# Side-chain replacements in a nanobody against a Thermus regulator

A phenylalanine on one of the target's strands is the most distinctive residue of this site: side chains from all three CDR loops of the starting nanobody meet on it. The target is a putative sensory transduction regulator from Thermus, possibly a single domain of it. Every structure and binding outcome here comes from computation, and none from experiment.

Target sequence: MTETWIQPLTREHVREILEGLDLKVLTDPDGDPMVILADERVKALAFAAFAVSPGQVLSYIAQVQGAPDWPEEEALRRVNAWNAERRWPRAFLRKGRIHLDYHWDLEEGIHPALLRSLLFNALAGTVHFLLWLEGLEA

Starting nanobody (VHH, 114 residues): QVQLQESGGGLVQAGGSLRLSCAASGSNISKLIVGWYRQAPGKQREFVAISFKDFTGYAGSVKGRFTISRDNAKNTVYLQMNSLEPEDTAVYYCNVFRKYDDYWGQGTQVTVSA

The two are predicted to dock like this:
């Protein structure tokens, strides 16, 4: 196996790593790799996509579906609490919907092992968020 | 830019059925993540069902009673609602989302009488 520096990053690099994590990798409406994150213990799920911009920014963007029906002020307090206590992913409310995201400037390239860690941590953090949101984990 | 138009709402007795339609224009629904949401008076808008390719998901309160489906040739998504209860009374909205953006229709009223 060759562990060569990745520059420039492509969607195919991301897709290959996700497939190596034994995930069912879909293609979102923009052509980007996407994973549906669900757990039997929670009602909510997330549609999580990875995009590579022309400027070599890797963007993780997830949208939460089926979150509890909180008033806007309660939802804001919860996403703020998450962000105050966790390093990633970032959570926020946009037009009444909870989103998670995280972005990396990879203009200078990335080692494949680090890329794998970034992708895994974003996805694992999102599953943690779903469980935390419904009170199943701290 | 995608535009969405719901139809098929109305008044129905408890135990009855309705089929809602969401006609899309400006984009091909075969590539879109399409959902149904509802909002009852004085309540927050809540998730009902979602469809993307072969994936479907439902809120627990409607699972087994509601079915989301697609007709790609008509660029339309449907919500078949069976065994309706008064608690299903709401304005029903279809929605398409991608990354940070949501696109909503105007909604269609469903009223379920006891």
């Amino acid at each position: 196996m060759t562990e060569t520096w990745i520059q420039p990053l492509t969607r195919e690099h991301v897709r290959e790593i996700l497939e190596g994590l034994d995930l069912k990798v879909l293609t979102d409406p923009d052509g980007d790799p996407m994973v549906i994150l669900a757990d039997e213990r929670v009602k909510a799920l997330a549609f999580a996509a990875f995009a590579v911009s022309p400027g070599q920014v890797l963007s993780y963007i997830a949208q939460v579906q089926g979150a509890p029906d909180w008033p806007e002020e309660e939802a804001l307090r919860r996403v703020n609490a998450w962000n105050a206590e966790r390093r990633w992913p970032r959570a926020f409310l946009r037009k009444g919907r909870i989103h998670l995201d995280y972005h990396w400037d990879l203009e200078e390239g990335i080692h494949p092992a680090l890329l794998r860690s970034l992708l895994f941590n974003a996805l694992a953090g999102t599953v943690h968020f779903l469980l935390w949101l419904e009170g199943l984990e701290a | 830019q995608v535009q969405l138009q719901e139809s098929g709402g109305g008044l129905v007795q408890a135990g009855g059925s309705l089929r809602l339609s969401c006609a899309a224009s400006g984009s091909n629904i075969s590539k879109l993540i399409v959902g149904w949401y509802r909002q009852a008076p004085g309540k927050q808008r809540e998730f009902v069902a979602i469809s993307f390719k072969d994936f479907t998901g439902y809120a627990g309160s409607v699972k087994g009673r509601f079915t989301i489906s697609r007709d790609n040739a008509k660029n339309t998504v449907y919500l078949q609602m069976n065994s309706l209860e008064p608690e299903d009374t709401a304005v029903y909205y279809c929605n398409v989302f991608r990354k940070y953006d949501d696109y909503w229709g105007q909604g269609t009223q469903v009223t379920v009488s006891a």

Numbering is sequential along each chain and follows no antibody scheme. Each round modifies the incumbent, the best design so far, and is compared with it.

## Round 1

The binder's CDR2 receives I to T at position 50 and F to N at position 52. I50 packs against target F47 and Q65, and F52 against target L26, M34 and F47. On the predictions, the pair is a loss for binding.

T50 keeps only target F47, and N52 only target L26. Smaller, polar side chains probably cover this greasy surface less well, though their separate effects are unknown. The starting design remains the incumbent.

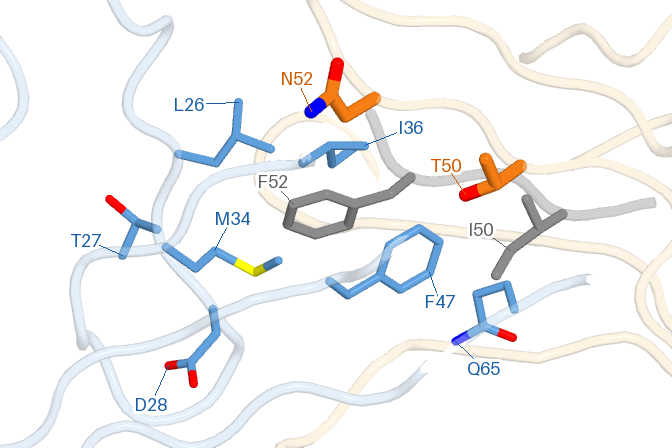
I to T at position 50 and F to N at position 52 near target L26, M34, F47 and Q65, with old side chains gray, new ones orange and target residues blue. The close-ups each come from a single predicted structure, whose polar contacts are dashed; only those that persist from model to model count as bonds in the text.

## Round 2

The replacements are L to R at position 32 in CDR1 and D to G at position 102 in CDR3. Binder L32 grazes target P29, and D102 forms a salt bridge with target R97. This binder is predicted to bind far more weakly than the incumbent.

It has no reliable modelled pose and is dropped. Glycine cannot keep the salt bridge, but this round cannot assign the loss to either replacement.

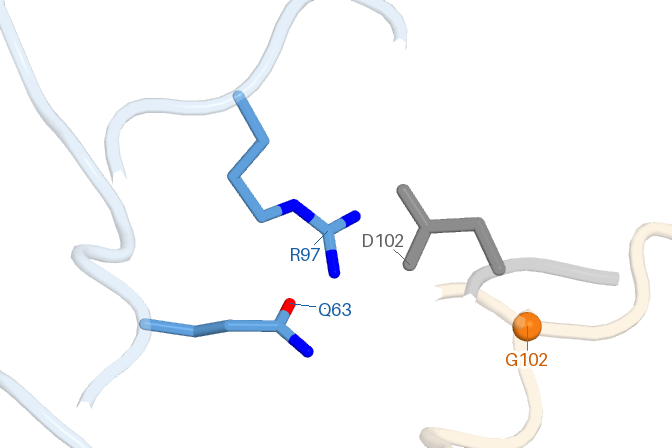
D to G at position 102, with target Q63 and R97.

## Round 3

L to R at position 32 is tested alone, replacing the leucine that brushes target P29. Predicted affinity falls far below the incumbent's.

Again no dependable pose emerges, and the variant is discarded. This replacement alone could account for round 2, leaving the glycine's effect unknown. The leucine's slight contact does not explain so large a loss.

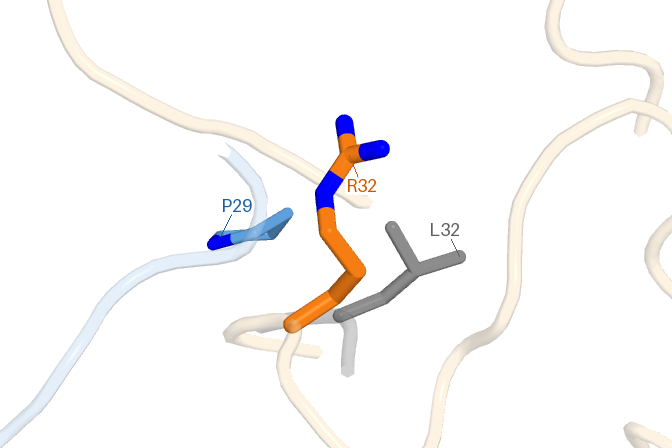
L to R at position 32, beside target P29.

## Round 4

K to A at position 31 in CDR1 accompanies N to F at position 95 in CDR3. Binder K31 only skims target P29, while N95 hydrogen-bonds to target R97. The computed result is a large loss for binding.

The complex cannot be placed with confidence, and neither replacement is kept. Phenylalanine may crowd a polar spot whose hydrogen bond it cannot make, but the alanine could also contribute.

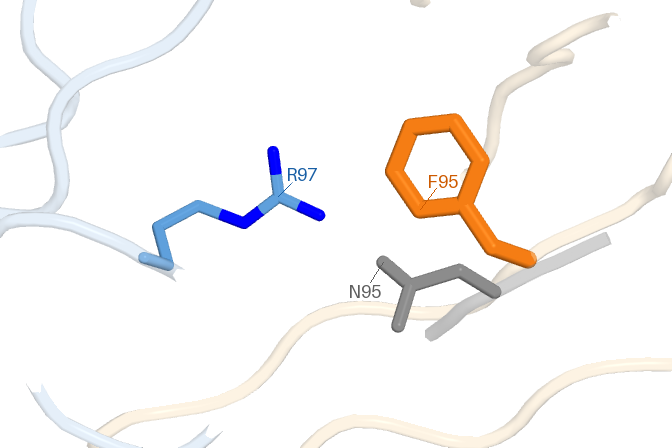
N to F at position 95, with target R97.

## Round 5

CDR3 receives R to K at position 98 and Y to F at position 100. Binder R98 forms a salt bridge with target D30. Y100 packs against target I61, F92 and D101, hydrogen-bonds to target D101 and H103, and makes a backbone hydrogen bond with target R94. The variant is expected to bind far more weakly than the incumbent.

No trustworthy pose results, and the incumbent stands. Lysine preserves the charge, whereas phenylalanine lacks tyrosine's hydroxyl, so lost hydrogen bonding is a plausible cause, though not an isolated one.

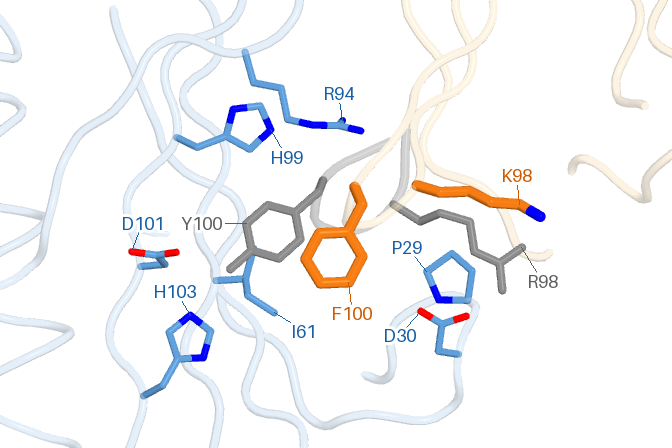
R to K at position 98 and Y to F at position 100, with target D30, I61, R94, D101 and H103.

## Round 6

D to E at position 102 lengthens the binder side chain that pairs with target R97. Modelled affinity increases relative to the incumbent.

E102 keeps the salt bridge and also packs against that arginine. Elsewhere, binder F52 gains contact with target T27, and framework Q44 loses target P71. The extra methylene probably lets the acid lie along the arginine while preserving the charge pair. This design becomes the incumbent.

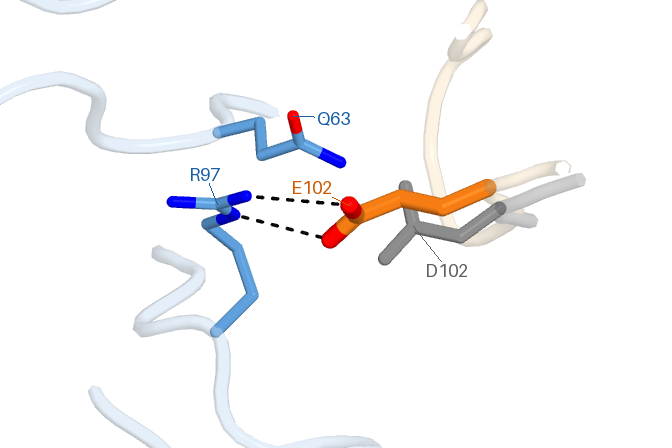
D to E at position 102, with target Q63 and R97.

## Round 7

Y to Q at position 100 replaces the binder tyrosine that rests against target I61, F92 and R94 and hydrogen-bonds to target D101 and H103. The prediction is a large loss for binding.

The variant has no credible pose and is set aside. Glutamine can form hydrogen bonds, but it probably lacks both the reach and the flat packing surface of tyrosine.

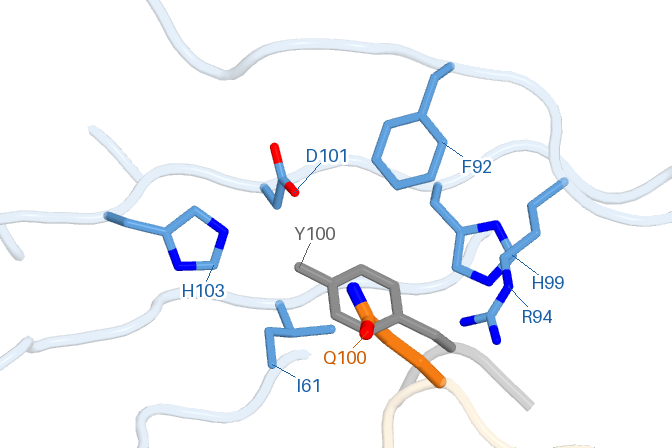
Y to Q at position 100, with target I61, F92, R94, D101 and H103.

## Round 8

CDR1 receives K to R at position 31 and I to V at position 33. Binder K31 lightly touches target D28 and P29, and I33 packs against target P29, M34 and F47. This binder is computed to bind more weakly than the incumbent.

R31 packs against target P29 and hydrogen-bonds to its backbone, while V33 retains target M34 and F47 but loses P29. Binder L32, R98 and K99 also gain packing. These mostly added contacts do not explain the decline, and neither replacement is carried forward.

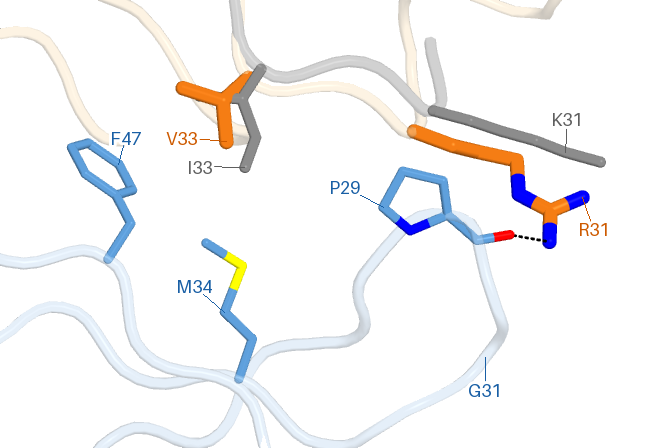
K to R at position 31 and I to V at position 33, with target P29, M34 and F47.

## Round 9

I to W at position 33 replaces the binder isoleucine lying against target P29, M34 and F47. Predicted affinity drops sharply relative to the incumbent.

The model finds no reliable arrangement, and I33 stays. Tryptophan is probably too bulky for the space among these residues.

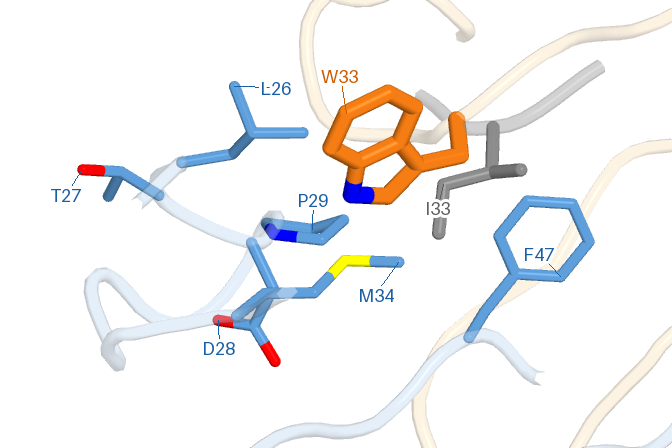
I to W at position 33, with target P29, M34 and F47.

## Round 10

F to H at position 52 changes the CDR2 ring that covers target L26 through P29 and M34. In the model, this is a large loss for binding.

H52 touches target L26 and hydrogen-bonds to the backbone of target T27, but gives up the other packing. Binder I50 and F97 lose target Q65, and F55 loses target F47, although R98 and K99 gain contacts. Consistent with round 1, a polar side chain seems a poor substitute for a broad hydrophobic one here. F52 stays.

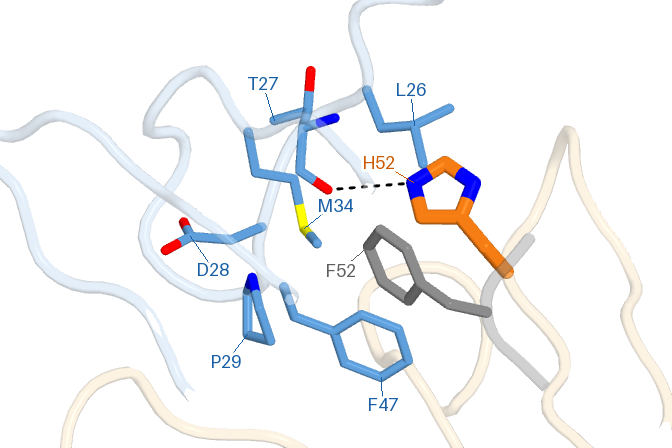
F to H at position 52, with target L26, T27, P29 and M34.

## Round 11

K to G at position 99 removes a CDR3 side chain that packs against target I61 and forms salt bridges with target D28, D30 and D32. The variant is predicted to bind far more weakly than the incumbent.

Its pose is unresolved, and K99 is retained. Glycine probably leaves the acidic cluster without a central countercharge, and may also loosen the loop.

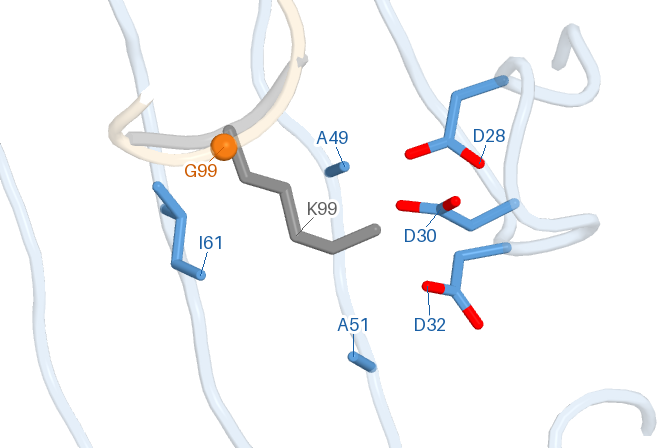
K to G at position 99, with target D28, D30, D32 and I61.

## Round 12

The replacements are D to E at position 54 in CDR2 and R to N at position 98 in CDR3. Binder D54 scarcely reaches target K24, while R98 packs against target P29 and forms a salt bridge with target D30. Computed affinity rises above the incumbent's.

E54 now forms a salt bridge with target K24, probably through its longer reach. N98 hydrogen-bonds to target D28 and D30 and packs against target D28 and P29, suggesting that a short neutral donor can stand in for the charge. Binder F55, K99 and D101 also gain contacts, while F52 loses target T27. Neither replacement can be credited alone, and both enter the new incumbent.

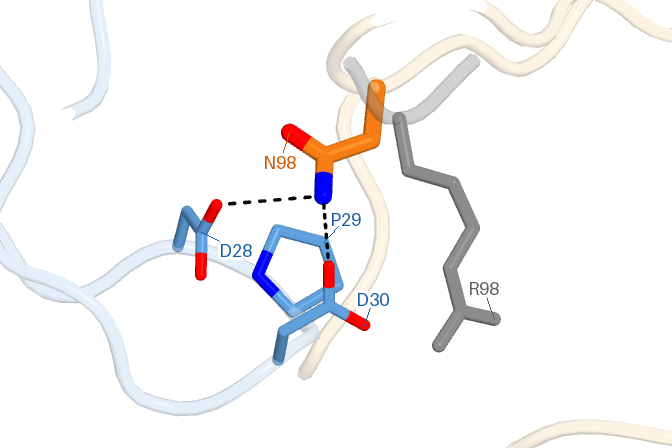
R to N at position 98, with target D28, P29 and D30.

## Round 13

L to R at position 32 is applied to the updated incumbent, whose leucine still only grazes target P29. The modelled outcome is a large loss for binding.

R32 makes the same marginal contact. Meanwhile binder I33 loses target P29, F55 loses target L45, and N98 loses its hydrogen bond to target D28. With isoleucine next to it, the arginine may disturb how the surrounding loops sit. It is not kept.

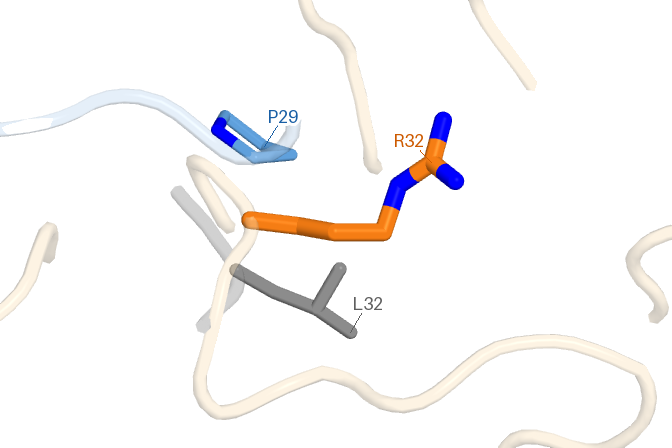
L to R at position 32, beside target P29.

## Round 14

Y to H at position 100 replaces the binder ring that packs against target I61, F92, R94, H99 and D101 and hydrogen-bonds to target D101 and H103. This binder is expected to bind far more weakly than the incumbent.

H100 keeps a backbone hydrogen bond to target R94, but otherwise turns to target D30, packing and hydrogen-bonding there. Binder I33 also loses target P29 and M34. Histidine appears too short to fill the tyrosine's site and reach its polar partners, so Y100 stays.

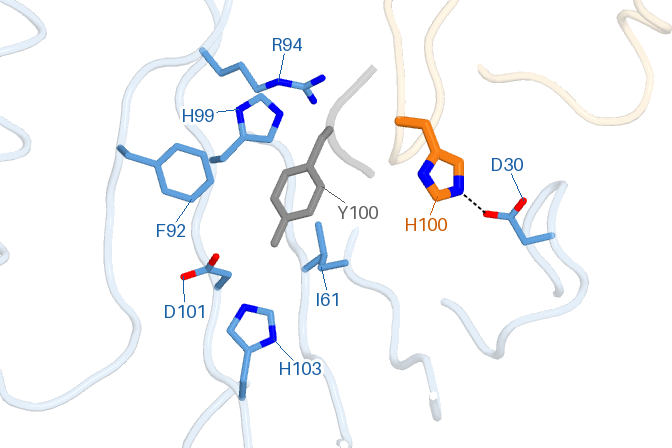
Y to H at position 100, with target D30, I61, F92, R94, D101 and H103.

## Round 15

CDR3 receives F to Y at position 97 and Y to N at position 100. Binder F97 packs against target F47, Q63 and Q65, while Y100 lies against target I61 and F92 and bonds to target D101 and H103. Predicted affinity falls far below the incumbent's.

No convincing pose is obtained, and the pair is dropped. Rounds 7 and 14 make the missing tyrosine the likelier cause, but the effect of Y97 is unresolved.

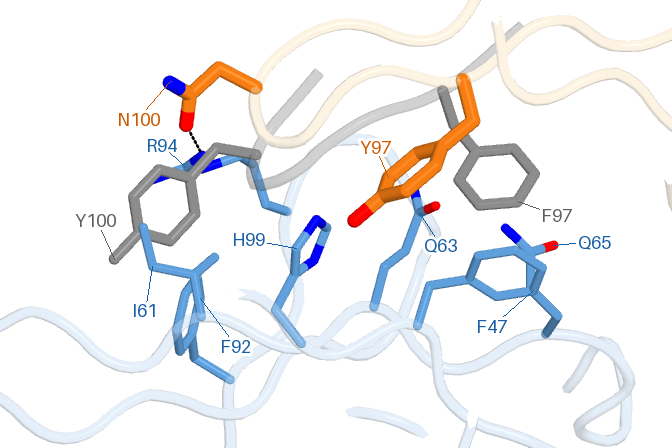
F to Y at position 97 and Y to N at position 100, with target F47, I61, Q63, Q65 and F92.

## Round 16

CDR1 receives L to R at position 32 and I to P at position 33. Binder L32 brushes target P29, and I33 packs against target P29, M34 and F47. On the predictions, the pair is a gain for binding.

R32 now packs against target P29, and P33 touches only target F47. Binder K53 gains target L26, while N98 loses its hydrogen bond to target D30. The arginine alone fares badly on this same incumbent, so the proline changes the outcome, perhaps by fixing a loop shape that accommodates it. Proline alone is untested. Both replacements are kept.

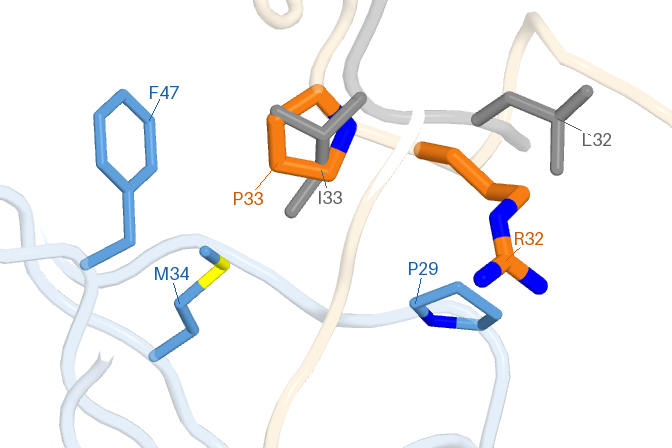
L to R at position 32 and I to P at position 33, with target P29, M34 and F47.

## The final design

The round 16 design is the best overall, carrying R32, P33, E54, N98 and E102. It is predicted to bind far better than the start, and its modelled interface is confident.

Final sequence: QVQLQESGGGLVQAGGSLRLSCAASGSNISKRPVGWYRQAPGKQREFVAISFKEFTGYAGSVKGRFTISRDNAKNTVYLQMNSLEPEDTAVYYCNVFNKYDEYWGQGTQVTVSA

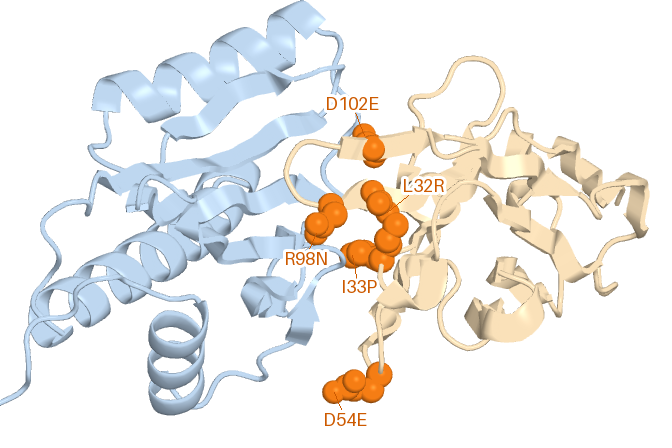
The whole final complex, with the target pale blue, the binder pale orange and side chains that differ from the start as orange spheres.

## What the target wants from a binder

The predictions favor a CDR3 anchored by K99 and Y100. The lysine meets target D28, D30 and D32, and the tyrosine combines ring packing on target I61 and F92 with hydrogen bonds to target D101 and H103. Glutamate is preferred to aspartate at binder position 102, opposite target R97. Glutamate at 54, facing target K24, and asparagine at 98, beside target D28, are favored as a pair.

The models also favor hydrophobic cover, with binder F52 on target L26 and M34. Binder I50 and F97 lie on target F47, and F55 on target I36 and L45, although none of these is tested alone. In CDR1, arginine at 32 is favored only alongside proline at 33.

The predictions argue against replacing binder Y100, removing the K99 side chain, making position 52 polar, putting tryptophan at 33, or placing arginine at 32 while isoleucine remains at 33.